User: How can a nanobody grip a site where nonpolar side chains lie among lysines, arginines and acids, spread over a strand, loops and helices? The target is an HTH cro/C1-type domain-containing protein.

Target sequence: MSKKTIKVSELPTFDPARYLRDDKDIAAYLTQVIEDGDFSELAQALGVAARARGMTQIAETTGIGRESLYKALRAGASPRFDTIAKVCKALGVRLVVQAKHPA

Starting nanobody (VHH): QVQLVESGGGLVQPGGSLRLSCAASGRISELDVINWVRQPPGKGLEWVSGILNLGGTTTYADSVEGRFTIIRDNDKKMVYLQMTSLKTEDTAVYYCARTELYSDEFDYEGQGTQVTVSS

Modelled complex:
């Protein structure tokens, strides 16, 4: 069967941030984006998570201007790692490194 | 990847109830949202409700919140839309659609299921 598509922009009441209700949701979301191996999507994913918590709150906690956060966390952005780390800390999640190991 | 087929539409009186079904086959990823989208007569598509596979968080459009419930049955690979307190404004063709939470597109393949709320 032919698949049909609808742009998310055509359905504006759909908001991915509404699915990230607590720190566990945010941690799972960010982990999955990172594990999929496409870091080009990470900036946008952090932006979705930051909006779920409250962009003004994240700006205050990180000390990064709200407008600078919007720009750094847009699709296709390449934020510095220290920005990523500060945003994660403000979101209540921590980044961990695990050995990549055959099971 | 995932294939979604909706069913369960019908004719119902205002104030009535109806449950729509969406049968899912294929792979559903953790960040997939399964959605109900509707098209009222002569109008464009309107998002109704969604459920995230990971954790099962549900969301609703304001127009249906408190009246509709989206329900997932993982064992049967089904998603339902339980509709109550139906209004004539709920008359539409209802589609089951998928999107990844970070994607800019919804995918759907079904023909839709007609819900008509009329006295």
């Amino acid at each position: 069967m032919s698949k049909k598509t609808i742009k998310v922009s055509e359905l504006p009441t759909f908001d991915p941030a509404r699915y990230l209700r607590d720190d566990k949701d945010i941690a799972a979301y960010l982990t999955q984006v990172i594990e999929d191996g496409d870091f080009s999507e990470l900036a946008q994913a952090l932006g979705v998570a930051a909006r779920a918590r409250g962009m003004t709150q994240i700006a205050e906690t990180t000390g990064i201007g709200r407008e600078s956060l919007y720009k750094a966390l847009r699709a296709g952005a390449s934020p510095r790692f220290d920005t990523i780390a500060k945003v994660c800390k403000a979101l209540g999640v921590r980044l961990v490194v695990q050995a990549k190991h055959p099971a | 990847q995932v294939q979604l087929v909706e069913s369960g539409g019908g004719l119902v009186q205002p104030g009535g109830s109806l449950r729509l079904s969406c049968a899912a086959s294929g792979r559903i990823s953790e960040l997939d949202v399964i959605n109900w989208v509707r098209q009222p007569p002569g109008k464009g598509l309107e998002w109704v409700s969604g459920i995230l596979n990971l954790g099962g968080t549900t969301t609703y459009a304001d127009s249906v919140e408190g009246r509709f419930t989206i329900i997932r049955d993982n064992d049967k690979k089904m998603v339902y839309l339980q509709m109550t307190s139906l209004k004539t404004e709920d008359t539409a063709v209802y589609y089951c659609a998928r999107t990844e939470l970070y994607s800019d597109e919804f995918d759907y393949e079904g023909q839709g299921t007609q819900v008509t709320v009329s006295s």

Model: It has to cover the nonpolar surface while giving polar groups partners or access to water. All structures and binding effects here are computed predictions, not experimental measurements. Numbering is sequential along each chain and follows no antibody scheme.

User: What does the binder edit Y102N do?

Model: Y102N is expected to enhance affinity over the start and is carried forward. In the binder's third variable loop, CDR3, tyrosine lies against target V33 and E41 and hydrogen-bonds to D36. Asparagine instead hydrogen-bonds to E41, while its backbone bonds to target Q44. The smaller residue may let the loop settle better here.

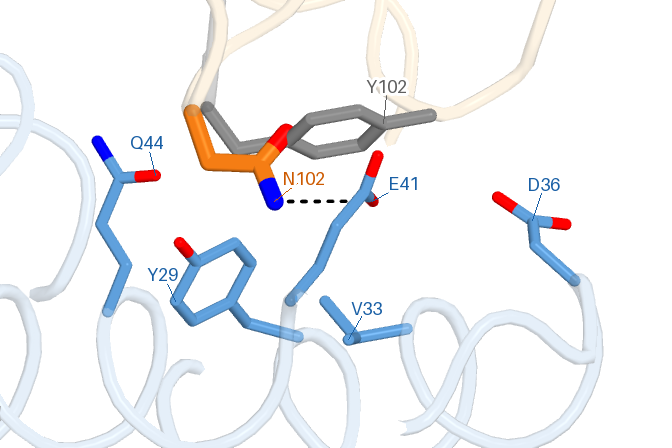
Y102N with target Y29, V33, D36, E41 and Q44, showing the old side chain in gray, the new one in orange and target residues in blue. The close-ups each come from a single predicted structure, whose polar contacts are dashed; the discussion ignores those that don't recur across predictions.

User: What about T57E?

Model: Compared with the best design so far, T57E is expected to reduce affinity. This CDR2 threonine touches target Y19 and R21 and hydrogen-bonds to R21. Glutamate keeps both neighbors and forms a salt bridge with R21, which perhaps fails to repay the cost of stripping water from a carboxylate.

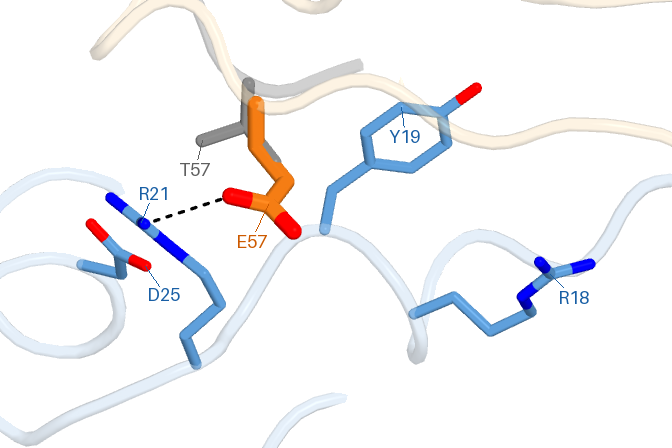
T57E beside target Y19 and R21.

User: How does D104W fare?

Model: D104W is expected to reduce affinity. The backbone hydrogen bond from this CDR3 position to target V8 survives, but tryptophan trades a salt bridge with target K7 for contact with A75. Binder V37, T57 and E105 also lose interactions, and binder E100 approaches the like-charged target E41, so the cost may extend beyond the edited position.

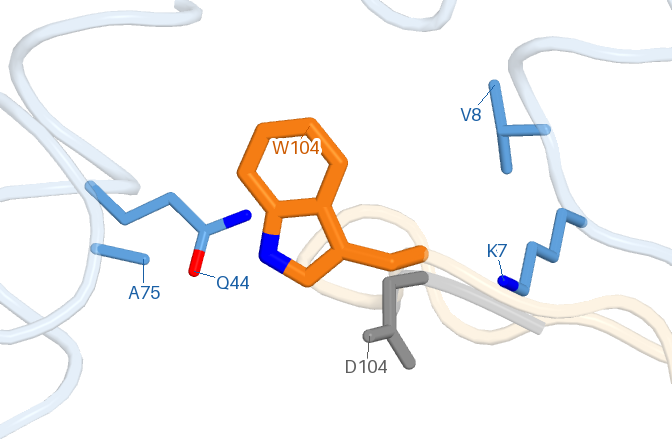
D104W with target K7, V8 and A75.

User: And E30L, in CDR1?

Model: E30L is expected to reduce affinity too. Glutamate rests against target Q32, whereas leucine meets target D36, an unlikely partner for a hydrocarbon. Binder T57 also loses its hold on target R21, suggesting a wider shift.

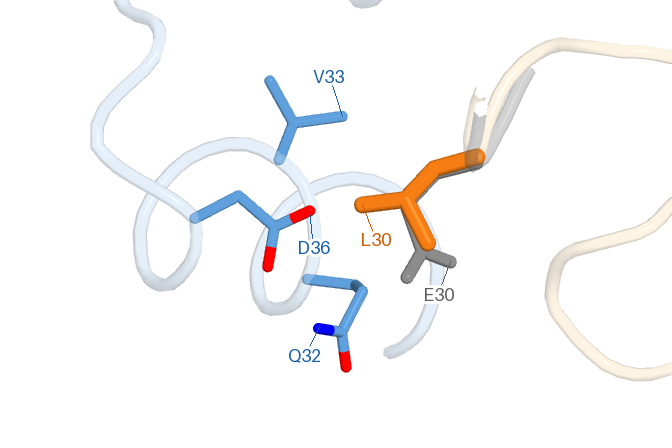
E30L near target Q32 and D36, with the old binder laid onto the new pose.

User: What happens with D107H?

Model: Predicted affinity is about the same with D107H, so aspartate stays. Histidine gives up this CDR3 position's salt bridge with target K3 and touches target T5 instead, while binder T57 loses its hydrogen bond to target R21. The K3 bridge appears dispensable.

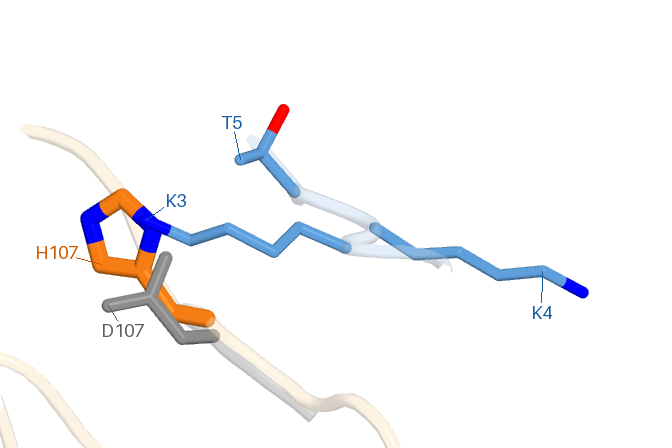
D107H alongside target K3, K4 and T5.

User: What does F106Y do?

Model: F106Y is expected to reduce affinity sharply. This CDR3 phenylalanine nestles among target I6, V8, L11 and F14, and its backbone pairs with that of I6. The tyrosine variant cannot be placed reliably, so its contacts are unknown. An added hydroxyl could be costly in such a nonpolar pocket.

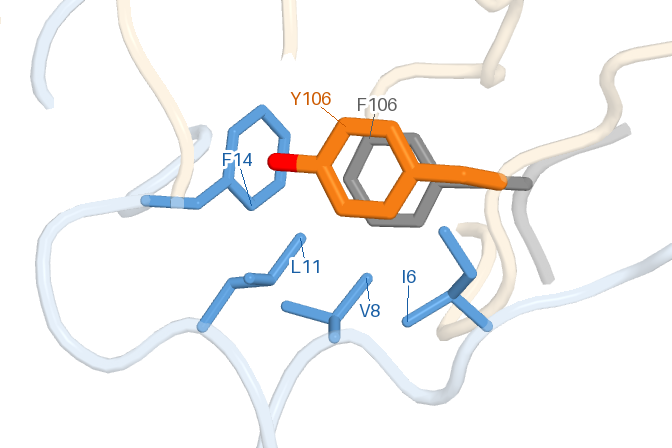
F106Y with target I6, V8, L11 and F14.

User: And D107A?

Model: D107A is expected to leave affinity essentially unchanged and is not kept. Alanine only grazes target K3, K4 and T5 and cannot form aspartate's salt bridge. As with histidine, this suggests that the charge pair contributes little.

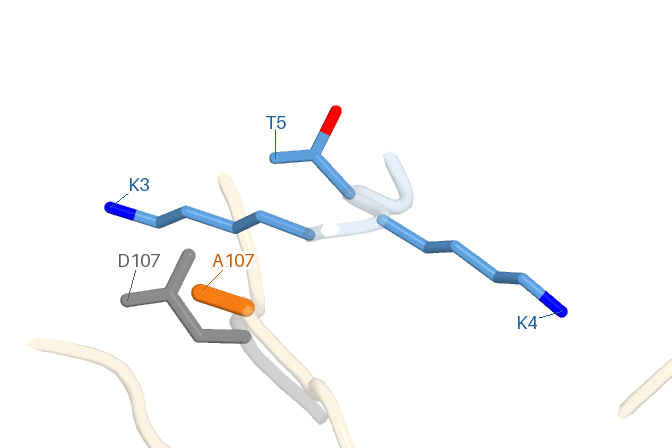
D107A next to target K3, K4 and T5.

User: How about L31G?

Model: L31G is expected to reduce affinity greatly. The CDR1 leucine leans on Y29 and Q32 in a target helix, while glycine makes no lasting contact. Removing the side chain probably uncovers that surface and may also loosen the loop.

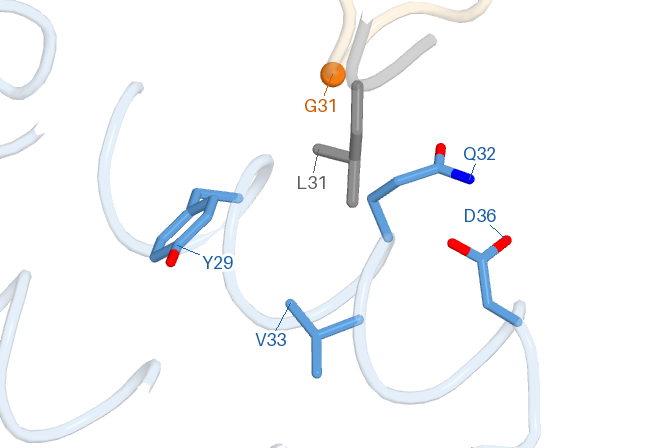
L31G facing target Y29, Q32 and V33.

User: What comes of F106L?

Model: F106L is expected to reduce affinity. Leucine retains the backbone hydrogen bond and touches target I6 and L11, but no longer reaches V8 or F14. Binder V37 and Y108 lose contacts too, although binder D107 gains a hydrogen bond to target T5. The pocket seems less well filled.

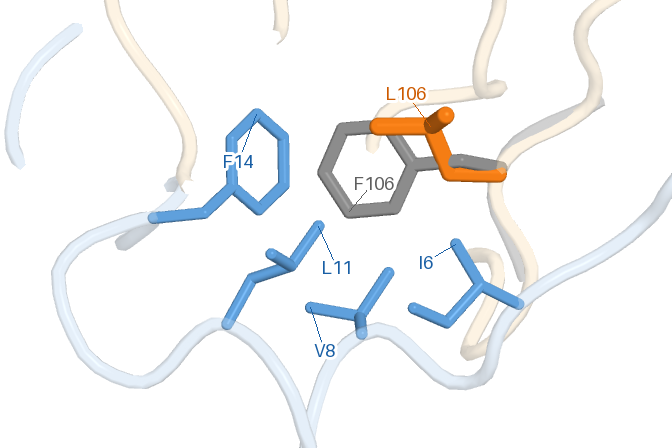
F106L among target I6, V8, L11 and F14.

User: And T57Y?

Model: T57Y is expected to reduce affinity by a large margin. Tyrosine still touches target R21 and gains a hydrogen bond to target D25, but loses threonine's contact with Y19 and hydrogen bond to R21. Together with the glutamate trial, this points to a preference for a short side chain.

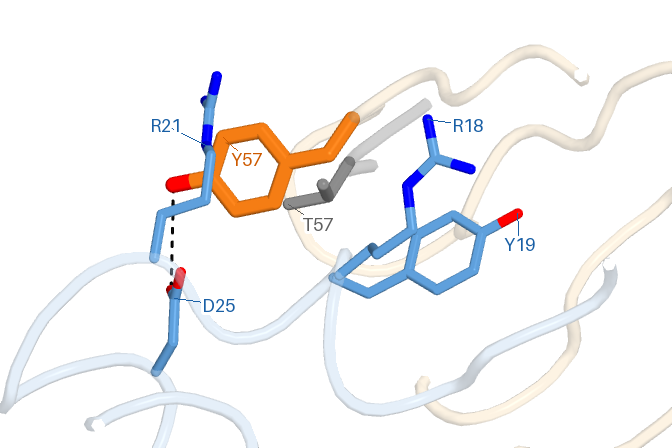
T57Y with target Y19, R21 and D25.

User: What is the effect of L101W?

Model: L101W is expected to reduce affinity severely. This CDR3 leucine fits between target P16, Y19 and Y29. With tryptophan, no dependable binding arrangement emerges, so crowding by the larger rings is only a plausible explanation.

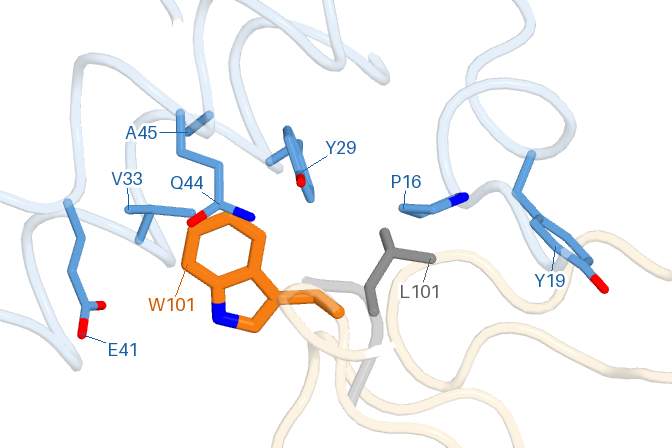
L101W with target P16, Y19 and Y29.

User: What about G55R?

Model: G55R is expected to enhance affinity, and it joins Y102N in the best design so far. The CDR2 glycine has no persistent partner, whereas arginine lies along target K24, D25 and A28 and forms a salt bridge with D25. Its length and charge both seem to suit this helix. Elsewhere, target K3 switches its salt bridge from binder D107 to E109.

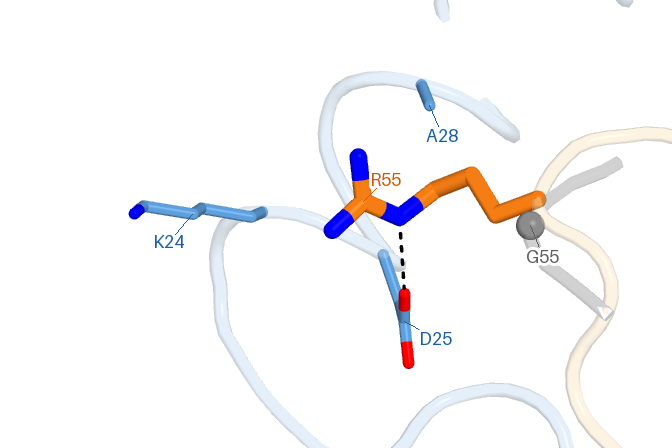
G55R beside target K24, D25 and A28.

User: How does L101D compare with that design?

Model: L101D is expected to reduce affinity steeply. Leucine's contacts with target P16, Y19 and Y29 vanish, and aspartate sits near target E41, where repulsion is likely. Binder V37, W47 and N102 also lose interactions. With the tryptophan trial, this suggests that both size and nonpolar character matter.

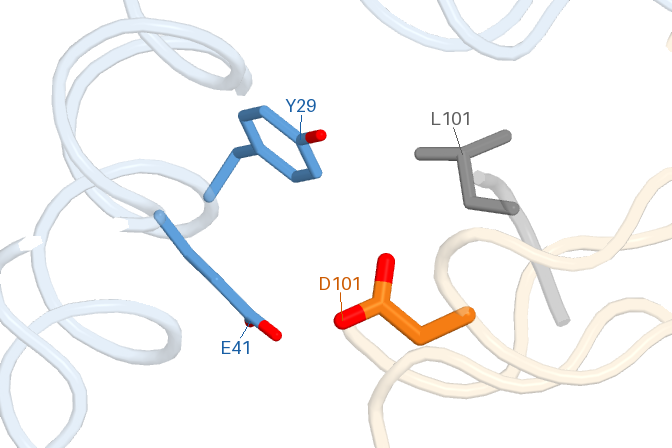
L101D near target Y29 and E41, with the old binder laid onto the new pose.

User: And F106I?

Model: Expected affinity holds roughly steady with F106I, and phenylalanine stays. Isoleucine keeps the backbone bond and contacts with target V8 and F14, while giving up side-chain packing against I6 and L11. Leucine keeps the opposite pair and fares worse, so V8 and F14 may matter more, though the two trials start from different designs.

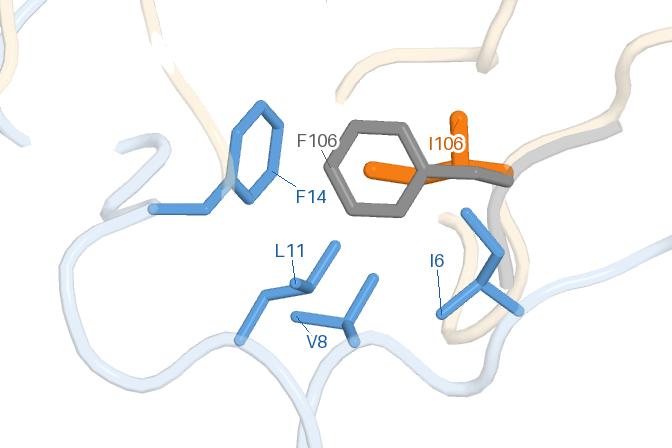
F106I among target I6, V8, L11 and F14.

User: What does N102M change?

Model: N102M makes little difference to predicted affinity and is not adopted. Like asparagine in this design, methionine touches target Q44 and bonds to it through the backbone. It also reaches target Y29, without evident benefit. The shared backbone bond may count for more than the side-chain amide.

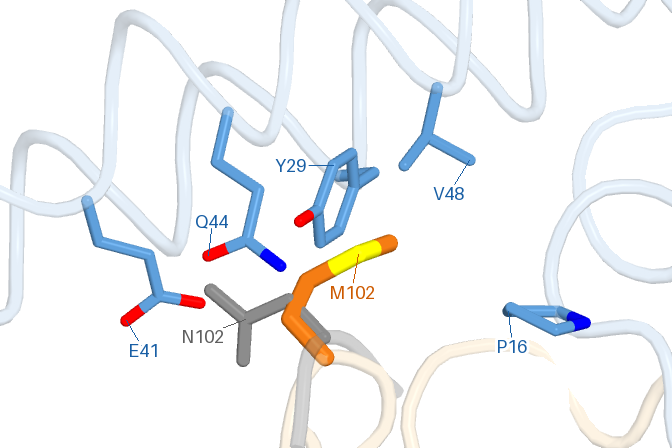
N102M with target Y29, E41 and Q44.

User: How about Y108F?

Model: Y108F is expected to be neutral for affinity, so tyrosine remains. At the end of CDR3, either residue lies against target K4 and I6 and pairs its backbone with that of K4. The hydroxyl appears unnecessary.

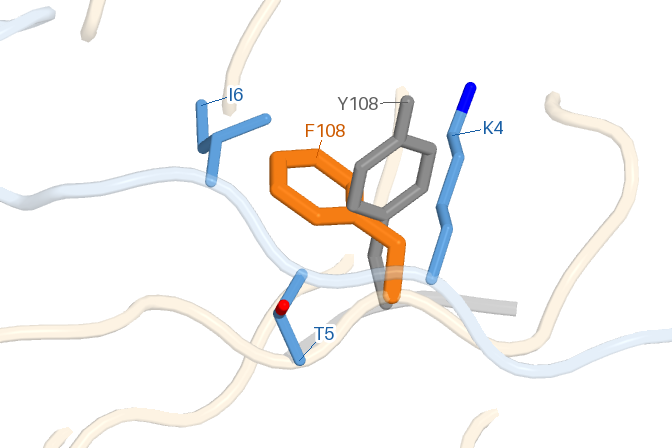
Y108F along target K4, T5 and I6.

User: What happens with D104E?

Model: D104E is expected to enhance affinity and is carried forward. Both acids make the same backbone hydrogen bond to target V8, and neither forms a salt bridge with target K7 in this design. Elsewhere, binder L101 gains contact with target L20, and binder E109 loses its bridge to target K3. These contacts do not clearly explain the gain.

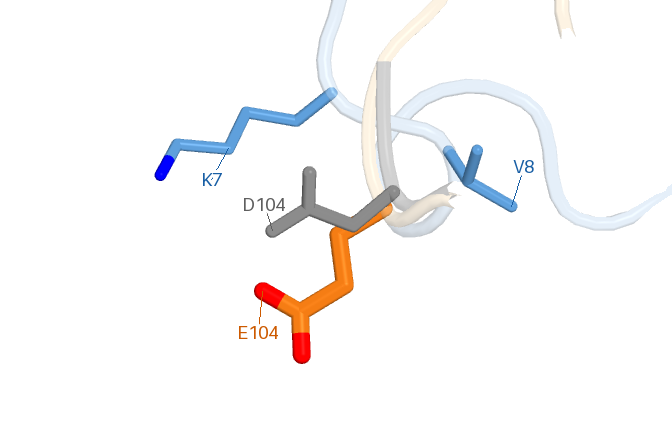
D104E beside target K7 and V8.

User: And N35Y?

Model: N35Y is expected to reduce affinity strongly. Asparagine, just past CDR1, only brushes target F14 and Y19. Tyrosine presses against F14, while binder F106 loses contact with it and binder W47 gains contact with target R18. The new ring may displace a better partner for F14.

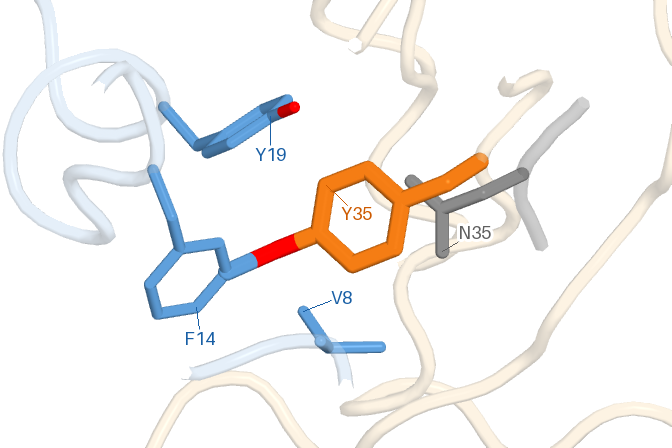
N35Y with target V8, F14 and Y19.

User: Which design ranks best overall?

Model: The design with Y102N+G55R+D104E does. Together, these edits are expected to enhance affinity greatly over the start, and the interface is predicted with confidence.

Its sequence: QVQLVESGGGLVQPGGSLRLSCAASGRISELDVINWVRQPPGKGLEWVSGILNLRGTTTYADSVEGRFTIIRDNDKKMVYLQMTSLKTEDTAVYYCARTELNSEEFDYEGQGTQVTVSS

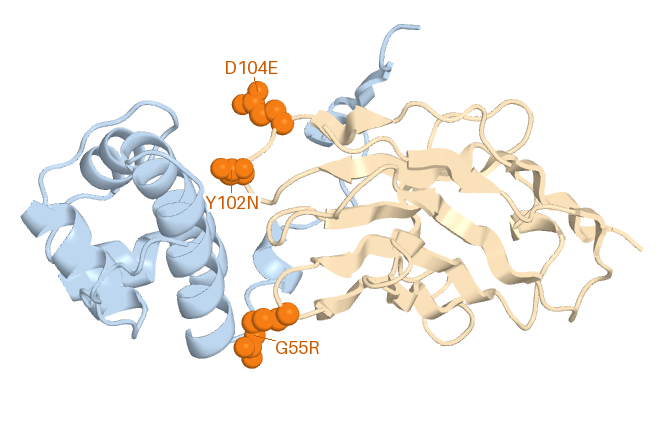
The final complex, with the target pale blue, the binder pale orange and the side chains from Y102N+G55R+D104E as orange spheres.

User: What does this target want from a binder?

Model: The predictions favor a closely fitted nonpolar core. Binder position 106 suits phenylalanine or isoleucine reaching target V8 and F14. Position 101 suits leucine against target P16, Y19 and Y29, and position 31 suits leucine against target Y29 and Q32. Binder 104, 106 and 108 pair their backbones with the target strand, and either tyrosine or phenylalanine serves at 108.

Around that core, they favor a binder with arginine at 55 facing target D25, a compact threonine at 57, asparagine or methionine at 102, and glutamate at 104. Position 107 tolerates losing its charge.

They disfavor a hydroxyl or leucine at binder 106, an acid or a bulky ring at 101, glycine at 31, leucine at 30, and large aromatics at 35, 57 or 104. A new salt bridge alone is no assurance of better predicted affinity, as glutamate at 57 shows, so added contacts are best sought where they leave the existing fit intact.